# Substitutions in an antibody Fv against Rap guanine nucleotide exchange factor 2

The target is the N-terminal Ras-GEF domain of human Rap guanine nucleotide exchange factor 2, a protein that activates Rap GTPases.

Target sequence: KGHIVIKGTSERLTMHLVEEHSVVDPTFIEDFLLTYRTFLSSPMEVGKKLLEWFNDPSLRDKVTRVVLLWVNNHFNDFEGDPAMTRFLEEFENNLEREKMGGHLRLLNIACAAK

Starting Fv: VH: QVQLVQSGAEVKKPGASVKVSCKASGYTFTSNYIHWVRQAPGQGLEWMGRIYPYDGYTKYAPRLQDRVTMTRDTSTSTVYMELSSLRSEDTAVYYCARSKNFFEIDYWGQGTTVTVSS VL: DVVMTQSPLSLPVTLGQPASISCKSSQSLLNIGLRFLIHWFQQRPGQSPRRLIYKGTNRASGVPDRFSGSGSGTDFTLKISRVEAEDVGVYYCMQGTMSPWTFGQGTRLEIK

Modelled complex:
């Protein structure tokens, strides 16, 4: 299956994480997570946007799905990076605050499996 | 090898404060959590909270949050736990403990006995 | 808070016999492999606790294979297949996923 990561600004590509993905690009999130280092300087640039977007109820479920995929499939981005460890703590606090116990359990499974 | 070395025993009167230190070595201090757990004589373990030395972030057990403060000094790789308004029931051995993540403790300090008596 | 309830609280065992310690959580941790959210610590007389079993079933380095952890749902078990004199001490289960972290009350294992 082709992944169509269209060249664009780093901001536009990052914004696409929370947009509807077409049948043409069903793997965008995974492709982004594999490639973002080519146009962003650190994982925390993605982390900051995800934390910001979490505060928007309309984006919250999409943001949470991105974080779960990130931890499940790209945990190396978190290991040995104190800022990203702190990001995970903050994201868990956000899930707890919003009473998202099911998602919190899934995140904990993903982290503990590593 | 990972080591957590704590300050010595303390005797305090009710109403005072105590500050226990925990000096870490053998690993990257700023990349690992330090937790504090206490154990009253003949009793079980009570988690008091944790600090992340990278940025000083703390999370405290709700039961103690009004009286406990955790700080760190990255230049000496040392974490401090301060408990205020001491009561006789705060008499306990206080342990610092490390975790690489916020799920599991892997190393414990030797413990610091704090006795609160009139 | 998640309450962790251990039983028995006192466990006298004959040398060479098996021992089993139960730990029950007040909230279900289903759908997440509950054994890896439960940790077991051993505290020998006069010593600091040490990690015994982590993530439900994994033995920490230096822990003999006579120790094993199991469980699911709200019920978790630490087993010692053959108790030795050095096993005397207090055993604690802990959940480290939900804040605040909570320990069971402890099970004091003694040789009778």
């Amino acid at each position: 299956k082709g992944h169509i990561v269209i060249k664009g600004t780093s901001e536009r590509l990052t914004m696409h994480l929370v947009e509807e993905h077409s049948v043409v690009d069903p793997t965008f999130i995974e492709d982004f997570l594999l490639t973002y280092r080519t146009f962003l300087s650190s994982p925390m640039e993605v982390g900051k946007k995800l934390l910001e977007w979490f505060n928007d109820p309309s984006l919250r479920d999409k943001v949470t799905r991105v974080v779960l995929l990130w931890v499940n499939n790209h945990f190396n981005d978190f290991e040995g990076d104190p800022a990203m460890t702190r990001f995970l703590e903050e994201f868990e606090n956000n899930l707890e605050r919003e009473k998202m116990g099911g998602h919190l359990r899934l995140l904990n499974i993903a982290c503990a499996a590593k | 090898q990972v080591q957590l070395v704590q300050s010595g025993a303390e005797v305090k009167k009710p109403g005072a404060s105590v500050k226990v230190s925990c000096k870490a070595s053998g690993y990257t201090f700023t990349s690992n959590y330090i937790h504090w757990v206490r154990q009253a004589p003949g009793q079980g373990l009570e988690w008091m909270g944790r600090i992340y030395p990278y940025d000083g972030y703390t999370k405290y057990a709700p039961r103690l949050q009004d009286r406990v403060t955790m700080t760190r000094d990255t230049s000496t790789s040392t974490v401090y736990m301060e408990l205020s308004s001491l009561r006789s029931e705060d008499t306990a051995v206080y342990y610092c403990a490390r975790s690489k993540n916020f799920f599991e403790i892997d190393y414990w300090g030797q413990g610091t006995t704090v006795t609160v008596s009139s | 808070d998640v309450v962790m309830t251990q039983s028995p609280l006192s466990l006298p065992v004959t040398l060479g016999q098996p021992a089993s310690i139960s730990c029950k959580s007040s909230q279900s941790l289903l759908n997440i492999g509950l054994r890896f959210l439960i940790h077991w610590f051993q505290q020998r007389p006069g010593q600091s606790p040490r990690r015994l079993i982590y993530k439900g079933t994994n033995r920490a380095s230096g822990v003999p294979d006579r120790f094993s952890g199991s469980g699911s749902g709200t019920d978790f078990t630490l087993k010692i297949s053959r108790v030795e004199a050095e096993d005397v001490g207090v055993y604690y289960c802990m959940q480290g996923t939900m804040s605040p972290w909570t320990f069971g009350q402890g099970t004091r294992l003694e040789i009778k």

The site is mostly helical. One stretch presents P82, T85, R86, E89, E92, N93 and E96 to VH, while another, from R105 to A112, faces VL and CDR-H3. Binder residues always carry VH or VL, and unprefixed residues belong to the target. Numbering is sequential along each chain.

All structures and binding effects here are computed predictions, and none is an experimental result. Each trial is compared with the working design, the best variant up to that point.

## Trial 1: VH Y33->L

VH Y33->L gives a predicted loss, so the starting Fv remains the working design. This CDR-H1 tyrosine rests against T85 and hydrogen-bonds to E89. Leucine cannot make that bond, which may matter in this setting, but the variant cannot be placed reliably enough to show its contacts.

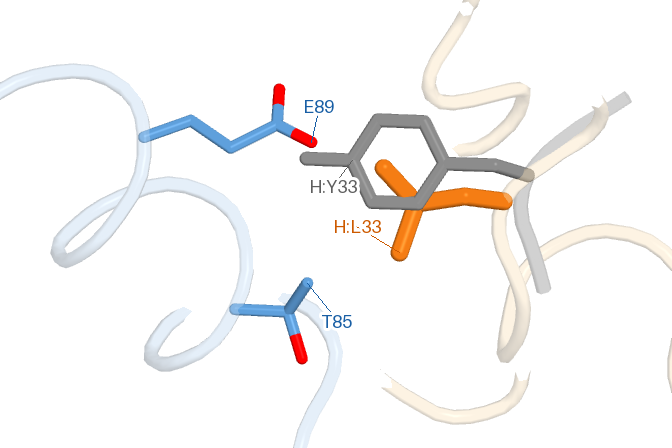
VH Y33->L beside T85 and E89, with the old side chain gray, the new one orange and target residues blue. The close-ups each come from a single predicted structure, whose polar contacts are dashed; the text goes by what most predictions agree on, which may be fewer bonds.

## Trial 2: VH Y52->W

With VH Y52->W, the Fv is predicted to bind worse, and the substitution is dropped. The tyrosine in CDR-H2 lies across P82, T85 and R86. Tryptophan's larger ring may be hard to accommodate there, although no dependable structure is available to confirm crowding.

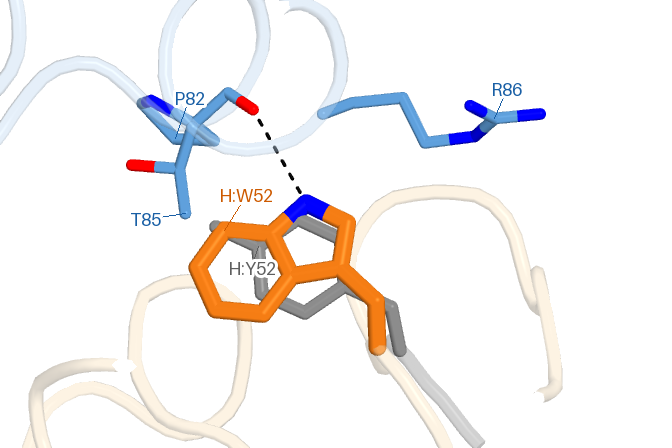
VH Y52->W with target residues P82, T85 and R86.

## Trial 3: VH Y52->L, VH F103->H, VL L34->V

Combining VH Y52->L, VH F103->H and VL L34->V improves the modelled interface, and all three enter the working design.

VH L52 keeps the contact with R86 but gives up P82 and T85. In CDR-H3, VH F103 sits against N108 and C111, whereas the more polar histidine only grazes them and E92. VL position 34 has no lasting target contact with either side chain, and VL K55 stops packing against A112. These thinner contacts do not explain the gain, and no single substitution can take the credit.

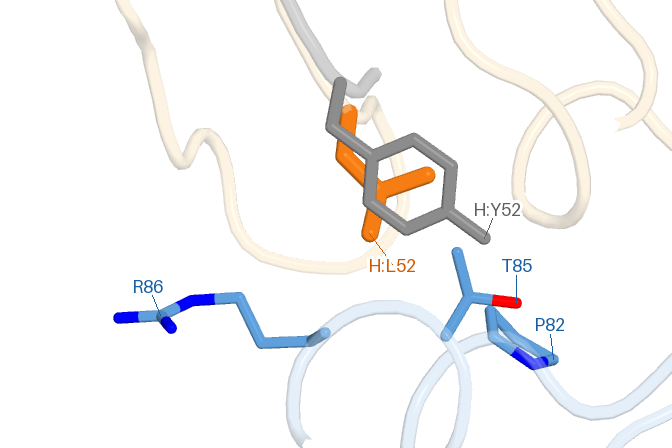
VH Y52->L with target residues P82, T85 and R86.

## Trial 4: VH S31->V

VH S31->V leaves predicted affinity about the same and is not kept. The CDR-H1 serine only brushes G80 and P82, while valine settles against the nonpolar proline ring. Elsewhere, VH H103 gains packing and a backbone hydrogen bond at A112, and VL I32 reaches A113. However, VH Y33 and VH F102 lose their packing against E89, and VL K55 loses its bond to A112. The changes plausibly cancel.

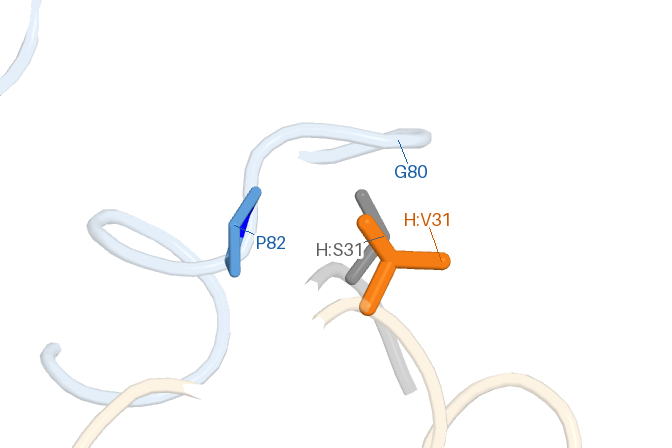
VH S31->V near target residues G80 and P82.

## Trial 5: VH R50->H, VH Y54->F, VH Y57->K

The CDR-H2 substitutions VH R50->H, VH Y54->F and VH Y57->K produce a large predicted loss and are discarded. In the working design, VH R50 forms a salt bridge with E89, VH Y54 covers P82 and A83, and VH Y57 lies along R86 and E89 while hydrogen-bonding to N93.

The variant's placement is uncertain. Histidine, shorter and mostly neutral, probably cannot replace the salt bridge, and lysine would bring positive charge near R86, but the individual effects cannot be separated.

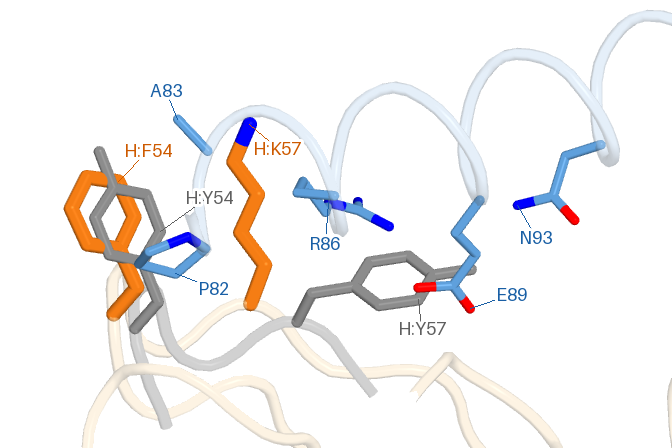
VH Y57->K and VH Y54->F with target residues P82, A83, R86, E89 and N93.

## Trial 6: VH Y54->N, VH Y57->W

Predicted affinity is far lower with VH Y54->N and VH Y57->W, so both tyrosines stay. Asparagine offers less nonpolar surface to P82 and A83, and tryptophan adds bulk while lacking tyrosine's hydroxyl for bonding to N93. Either could be responsible, and the model gives no reliable arrangement to inspect. Evidently this loop is sensitive even with VH R50 intact.

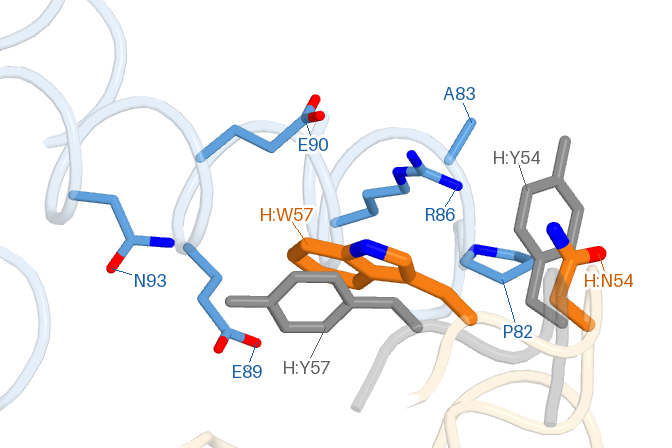
VH Y57->W and VH Y54->N with target residues P82, A83, R86, E89, E90 and N93.

## Trial 7: VH Y33->H, VH L52->V, VH K59->Y

The variant carrying VH Y33->H, VH L52->V and VH K59->Y underperforms in silico by a wide margin and is set aside. Beforehand, VH Y33 engages T85 and E89, VH L52 touches R86, and VH K59 hydrogen-bonds to N93 and pairs with E96. Tyrosine cannot supply the lysine's charge, and valine has less reach than leucine. Both are plausible costs, though the new contacts are too uncertain to assign blame.

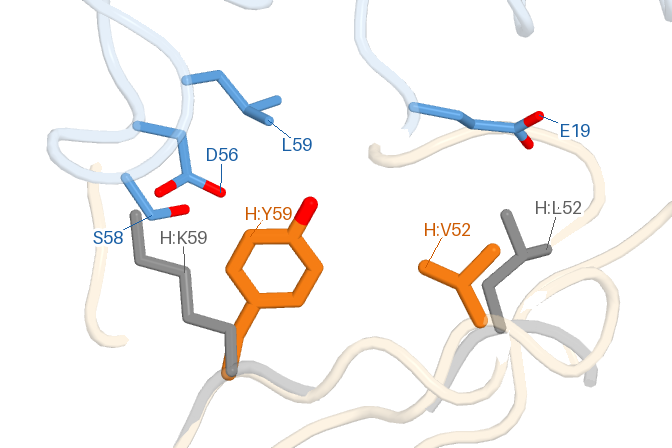
VH K59->Y and VH L52->V, with the old binder laid onto the new pose, near target residues E19, D56, S58 and L59.

## Trial 8: VH S31->N, VL L29->D

Together, VH S31->N and VL L29->D yield a predicted gain and are carried forward. VH N31 rests against P82, which serine only skims. In CDR-L1, VL L29 has no stable contact, while VL D29 makes a backbone hydrogen bond with R105. VL K55 also regains its packing against A112, and VL M98 meets L104.

A negative charge near R105 is likely favorable. Since valine also reaches P82 without benefit in trial 4, the aspartate is a tempting explanation, but it is not tested alone.

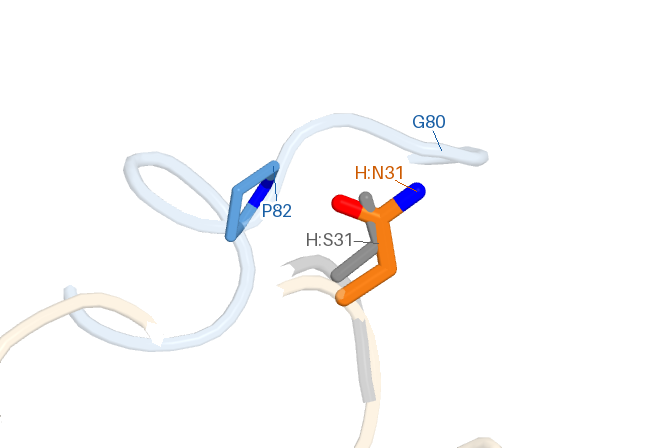
VH S31->N near target residues G80 and P82.

## Trial 9: VH N101->L, VH H103->N, VL N31->F

VH N101->L, VH H103->N and VL N31->F make little predicted difference, and the working design stands. VH L101 reaches T85, where asparagine has no steady contact. Meanwhile, VH N103 loses the histidine's contact with N108, and VL F31 loses a faint one with R105.

The Fv shifts: VH F102 trades E89 and E92 for F75 and C111, VL Q27 hydrogen-bonds to R105, and VL K55 loses its bond to A112. Contacts appear to be redistributed without net benefit.

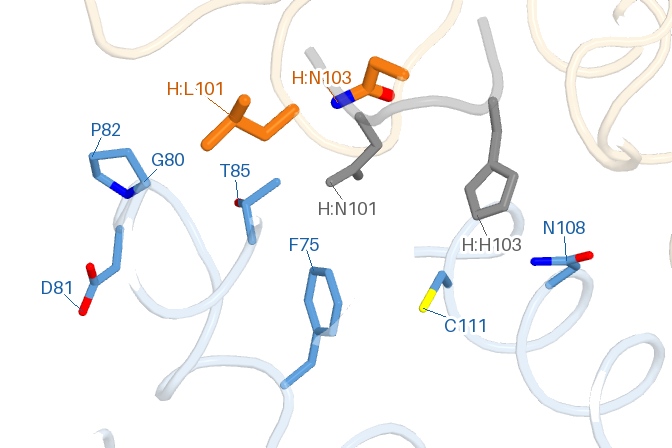
VH N101->L and VH H103->N with target residues F75, G80, D81, P82, T85, N108 and C111.

## Trial 10: VH H103->F, VL D29->S

With VH H103->F and VL D29->S, the Fv is predicted to bind about equally well, and neither is adopted. Phenylalanine extends the histidine's N108 contact to C111 and A112. Serine loses the aspartate's hydrogen bond and only grazes R105 and I109. Among other changes, VH K59 gains a salt bridge with E89, while VL K55 loses its bond to A112. Broader packing may offset the lost hydrogen bonds, so neither substitution is necessarily neutral alone.

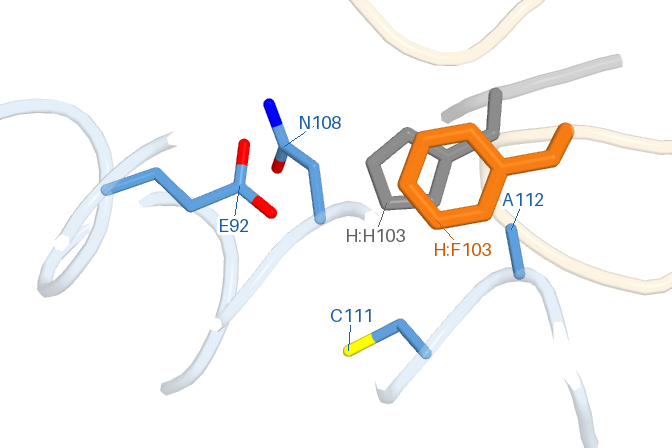
VH H103->F with target residues E92, N108, C111 and A112.

## Trial 11: VH Y33->L

VH Y33->L, now applied to the current working design, raises predicted affinity and is retained. The tyrosine packs against T85 and E89 and hydrogen-bonds to the latter, whereas leucine scarcely reaches E89.

The Fv shifts, however. VH R50 adds a salt bridge with E92, VL D29 forms one with R105, and VH L52 meets T85. In exchange, VH Y57 and VH K59 lose their bonds to N93, and VH F102 leaves E92. The smaller side chain may permit a position with better charge pairing. The same substitution gives a predicted loss in trial 1, before VL D29 and the other retained changes are present, so its value depends on the surrounding sequence.

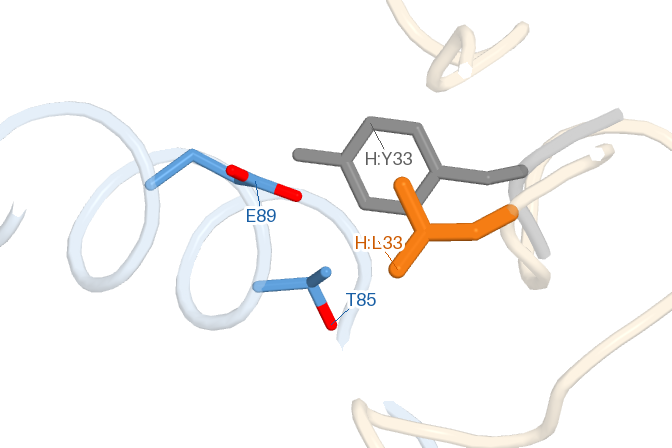
VH Y33->L beside target residues T85 and E89.

## Trial 12: VL G33->Y, VL F36->L, VL G96->A

A slight predicted gain follows VL G33->Y, VL F36->L and VL G96->A, and all three join the working design. None of the replaced residues has a steady target contact at this stage. Now VL Y33 lies against I109, VL L36 meets A112 and A113, and VL A96 in CDR-L3 brushes N108.

VH Y57 also recovers its bond to N93, while VL R35 lets go of A113 and VL D29 of I109. Covering this nonpolar patch plausibly helps, with the lost contacts limiting the benefit.

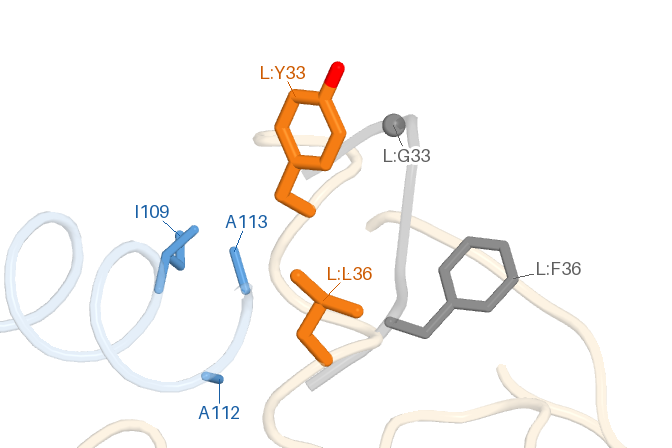
VL F36->L and VL G33->Y, with the old binder laid onto the new pose, beside target residues I109, A112 and A113.

## Trial 13: VH R50->G, VH Y57->S, VH F102->L

Under VH R50->G, VH Y57->S and VH F102->L, the modelled interface deteriorates sharply, and the set is rejected. Glycine removes the salt bridges to E89 and E92, and serine gives up the tyrosine's contacts with R86, E89, E90 and N93. VH F102 nestles among F75, T85, L88 and C111, but its replacement lands on L13, F32, T35 and Y36.

The Fv thus sits on a different surface. Shrinking these side chains together probably leaves too little to hold it at the original site.

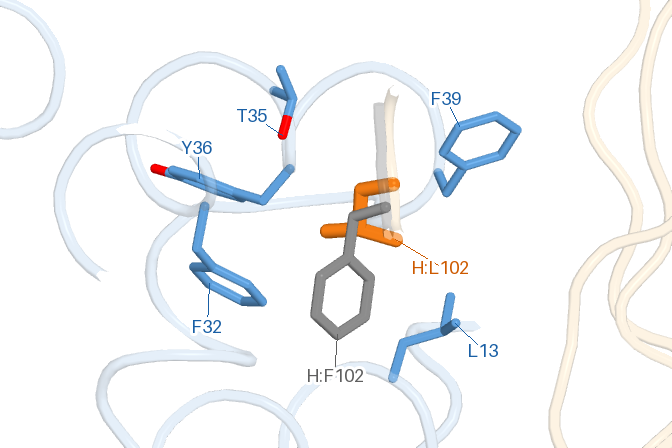
VH F102->L, with the old binder laid onto the new pose, among target residues L13, F32, T35, Y36 and F39.

## Trial 14: VL Y33->L

VL Y33->L performs about the same in silico, so tyrosine stays. Both side chains rest against I109, which suggests that nonpolar surface matters more here than the ring or hydroxyl. Added contacts from VH Y54 to R86 and from VH F102 to E89 bring no evident advantage.

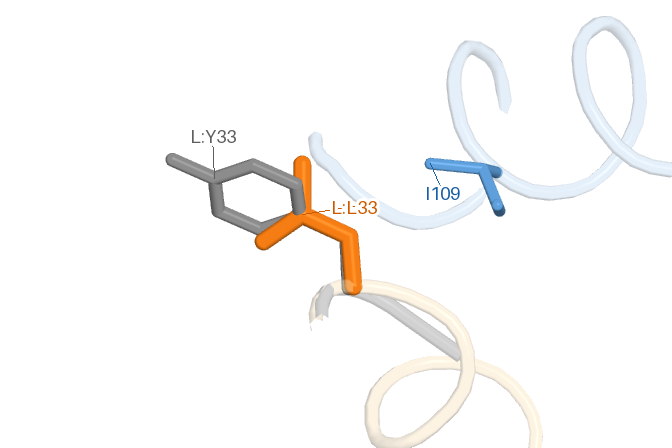
VL Y33->L beside target residue I109.

## Trial 15: VH H103->F, VL Y33->L, VL S99->G

The combination of VH H103->F, VL Y33->L and VL S99->G is predicted to bind worse and is not kept. VH H103 now hydrogen-bonds to N108 and packs against N108 and C111. Phenylalanine touches C111 and A112 but cannot form that bond. VL L33 still meets I109, and VL position 99 only skims E96 either way. VL K55 and VL T97 lose packing against A112 and R105, respectively.

Because VL Y33->L alone changes little, the lost N108 bond is a reasonable suspect. The histidine lacks that bond going into trial 10, where its replacement is tolerated. Added flexibility from glycine could also contribute.

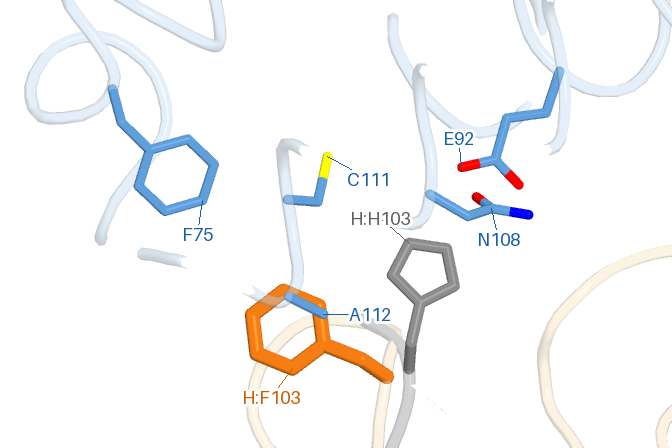
VH H103->F with target residues F75, E92, N108, C111 and A112.

## Trial 16: VL M98->V

Predicted affinity is essentially unchanged by VL M98->V, and methionine remains. It lightly touches G101, L104 and R105, whereas valine packs against L104. VH H103 loses C111 and VL T97 loses R105, perhaps balancing the closer local fit.

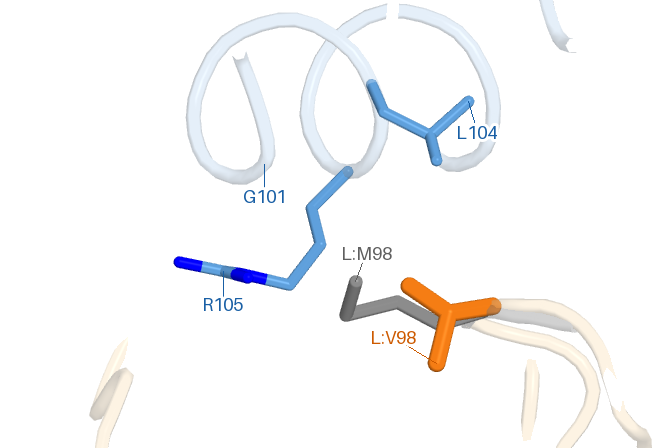
VL M98->V with target residues G101, L104 and R105.

## The final design

The best design overall comes from trial 12 and is predicted to bind far better than the start, with a confidently modelled interface. It carries VH S31->N, VH Y33->L, VH Y52->L and VH F103->H, together with VL L29->D, VL G33->Y, VL L34->V, VL F36->L and VL G96->A.

Final Fv: VH: QVQLVQSGAEVKKPGASVKVSCKASGYTFTNNLIHWVRQAPGQGLEWMGRILPYDGYTKYAPRLQDRVTMTRDTSTSTVYMELSSLRSEDTAVYYCARSKNFHEIDYWGQGTTVTVSS VL: DVVMTQSPLSLPVTLGQPASISCKSSQSDLNIYVRLLIHWFQQRPGQSPRRLIYKGTNRASGVPDRFSGSGSGTDFTLKISRVEAEDVGVYYCMQATMSPWTFGQGTRLEIK

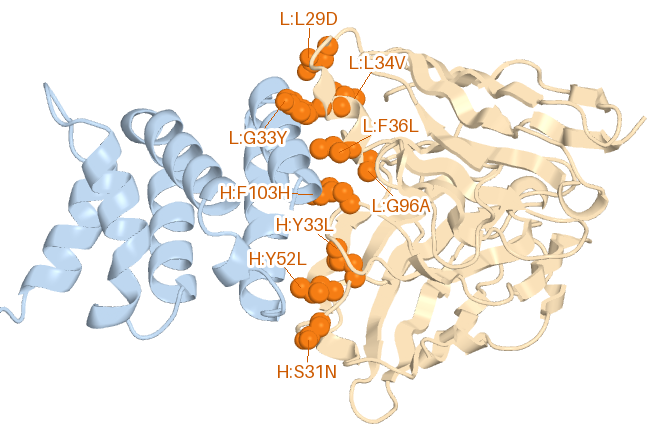
The whole final complex, with the target pale blue, the binder pale orange and side chains that differ from the start as orange spheres.

## What this target wants from a binder

The predictions favor complementary charges across the site: VH R50 against E89 and E92, VH K59 against E96, VH D55 against R86, and VL D29 against R105. Aromatic side chains supply much of the packing, with VH Y54 over P82 and A83, VH Y57 along R86, E89 and E90, and VH F102 among F75, L88 and C111.

In the final arrangement, the models favor leucines at VH 33 and VH 52, a hydrogen-bonding partner for N108 at VH 103, and nonpolar surface at VL 33 and VL 36 facing I109, A112 and A113. VL K55 bonds to the nearby target backbone. VH 31, VL 33 and VL 98 tolerate some variation.

The predictions argue against tryptophan at VH 52 and against replacing several CDR-H2 contact residues at once, a feature of every large predicted loss. Most of these preferences come from grouped substitutions, and VH 33 shows that even an isolated result can reverse when the rest of the Fv changes.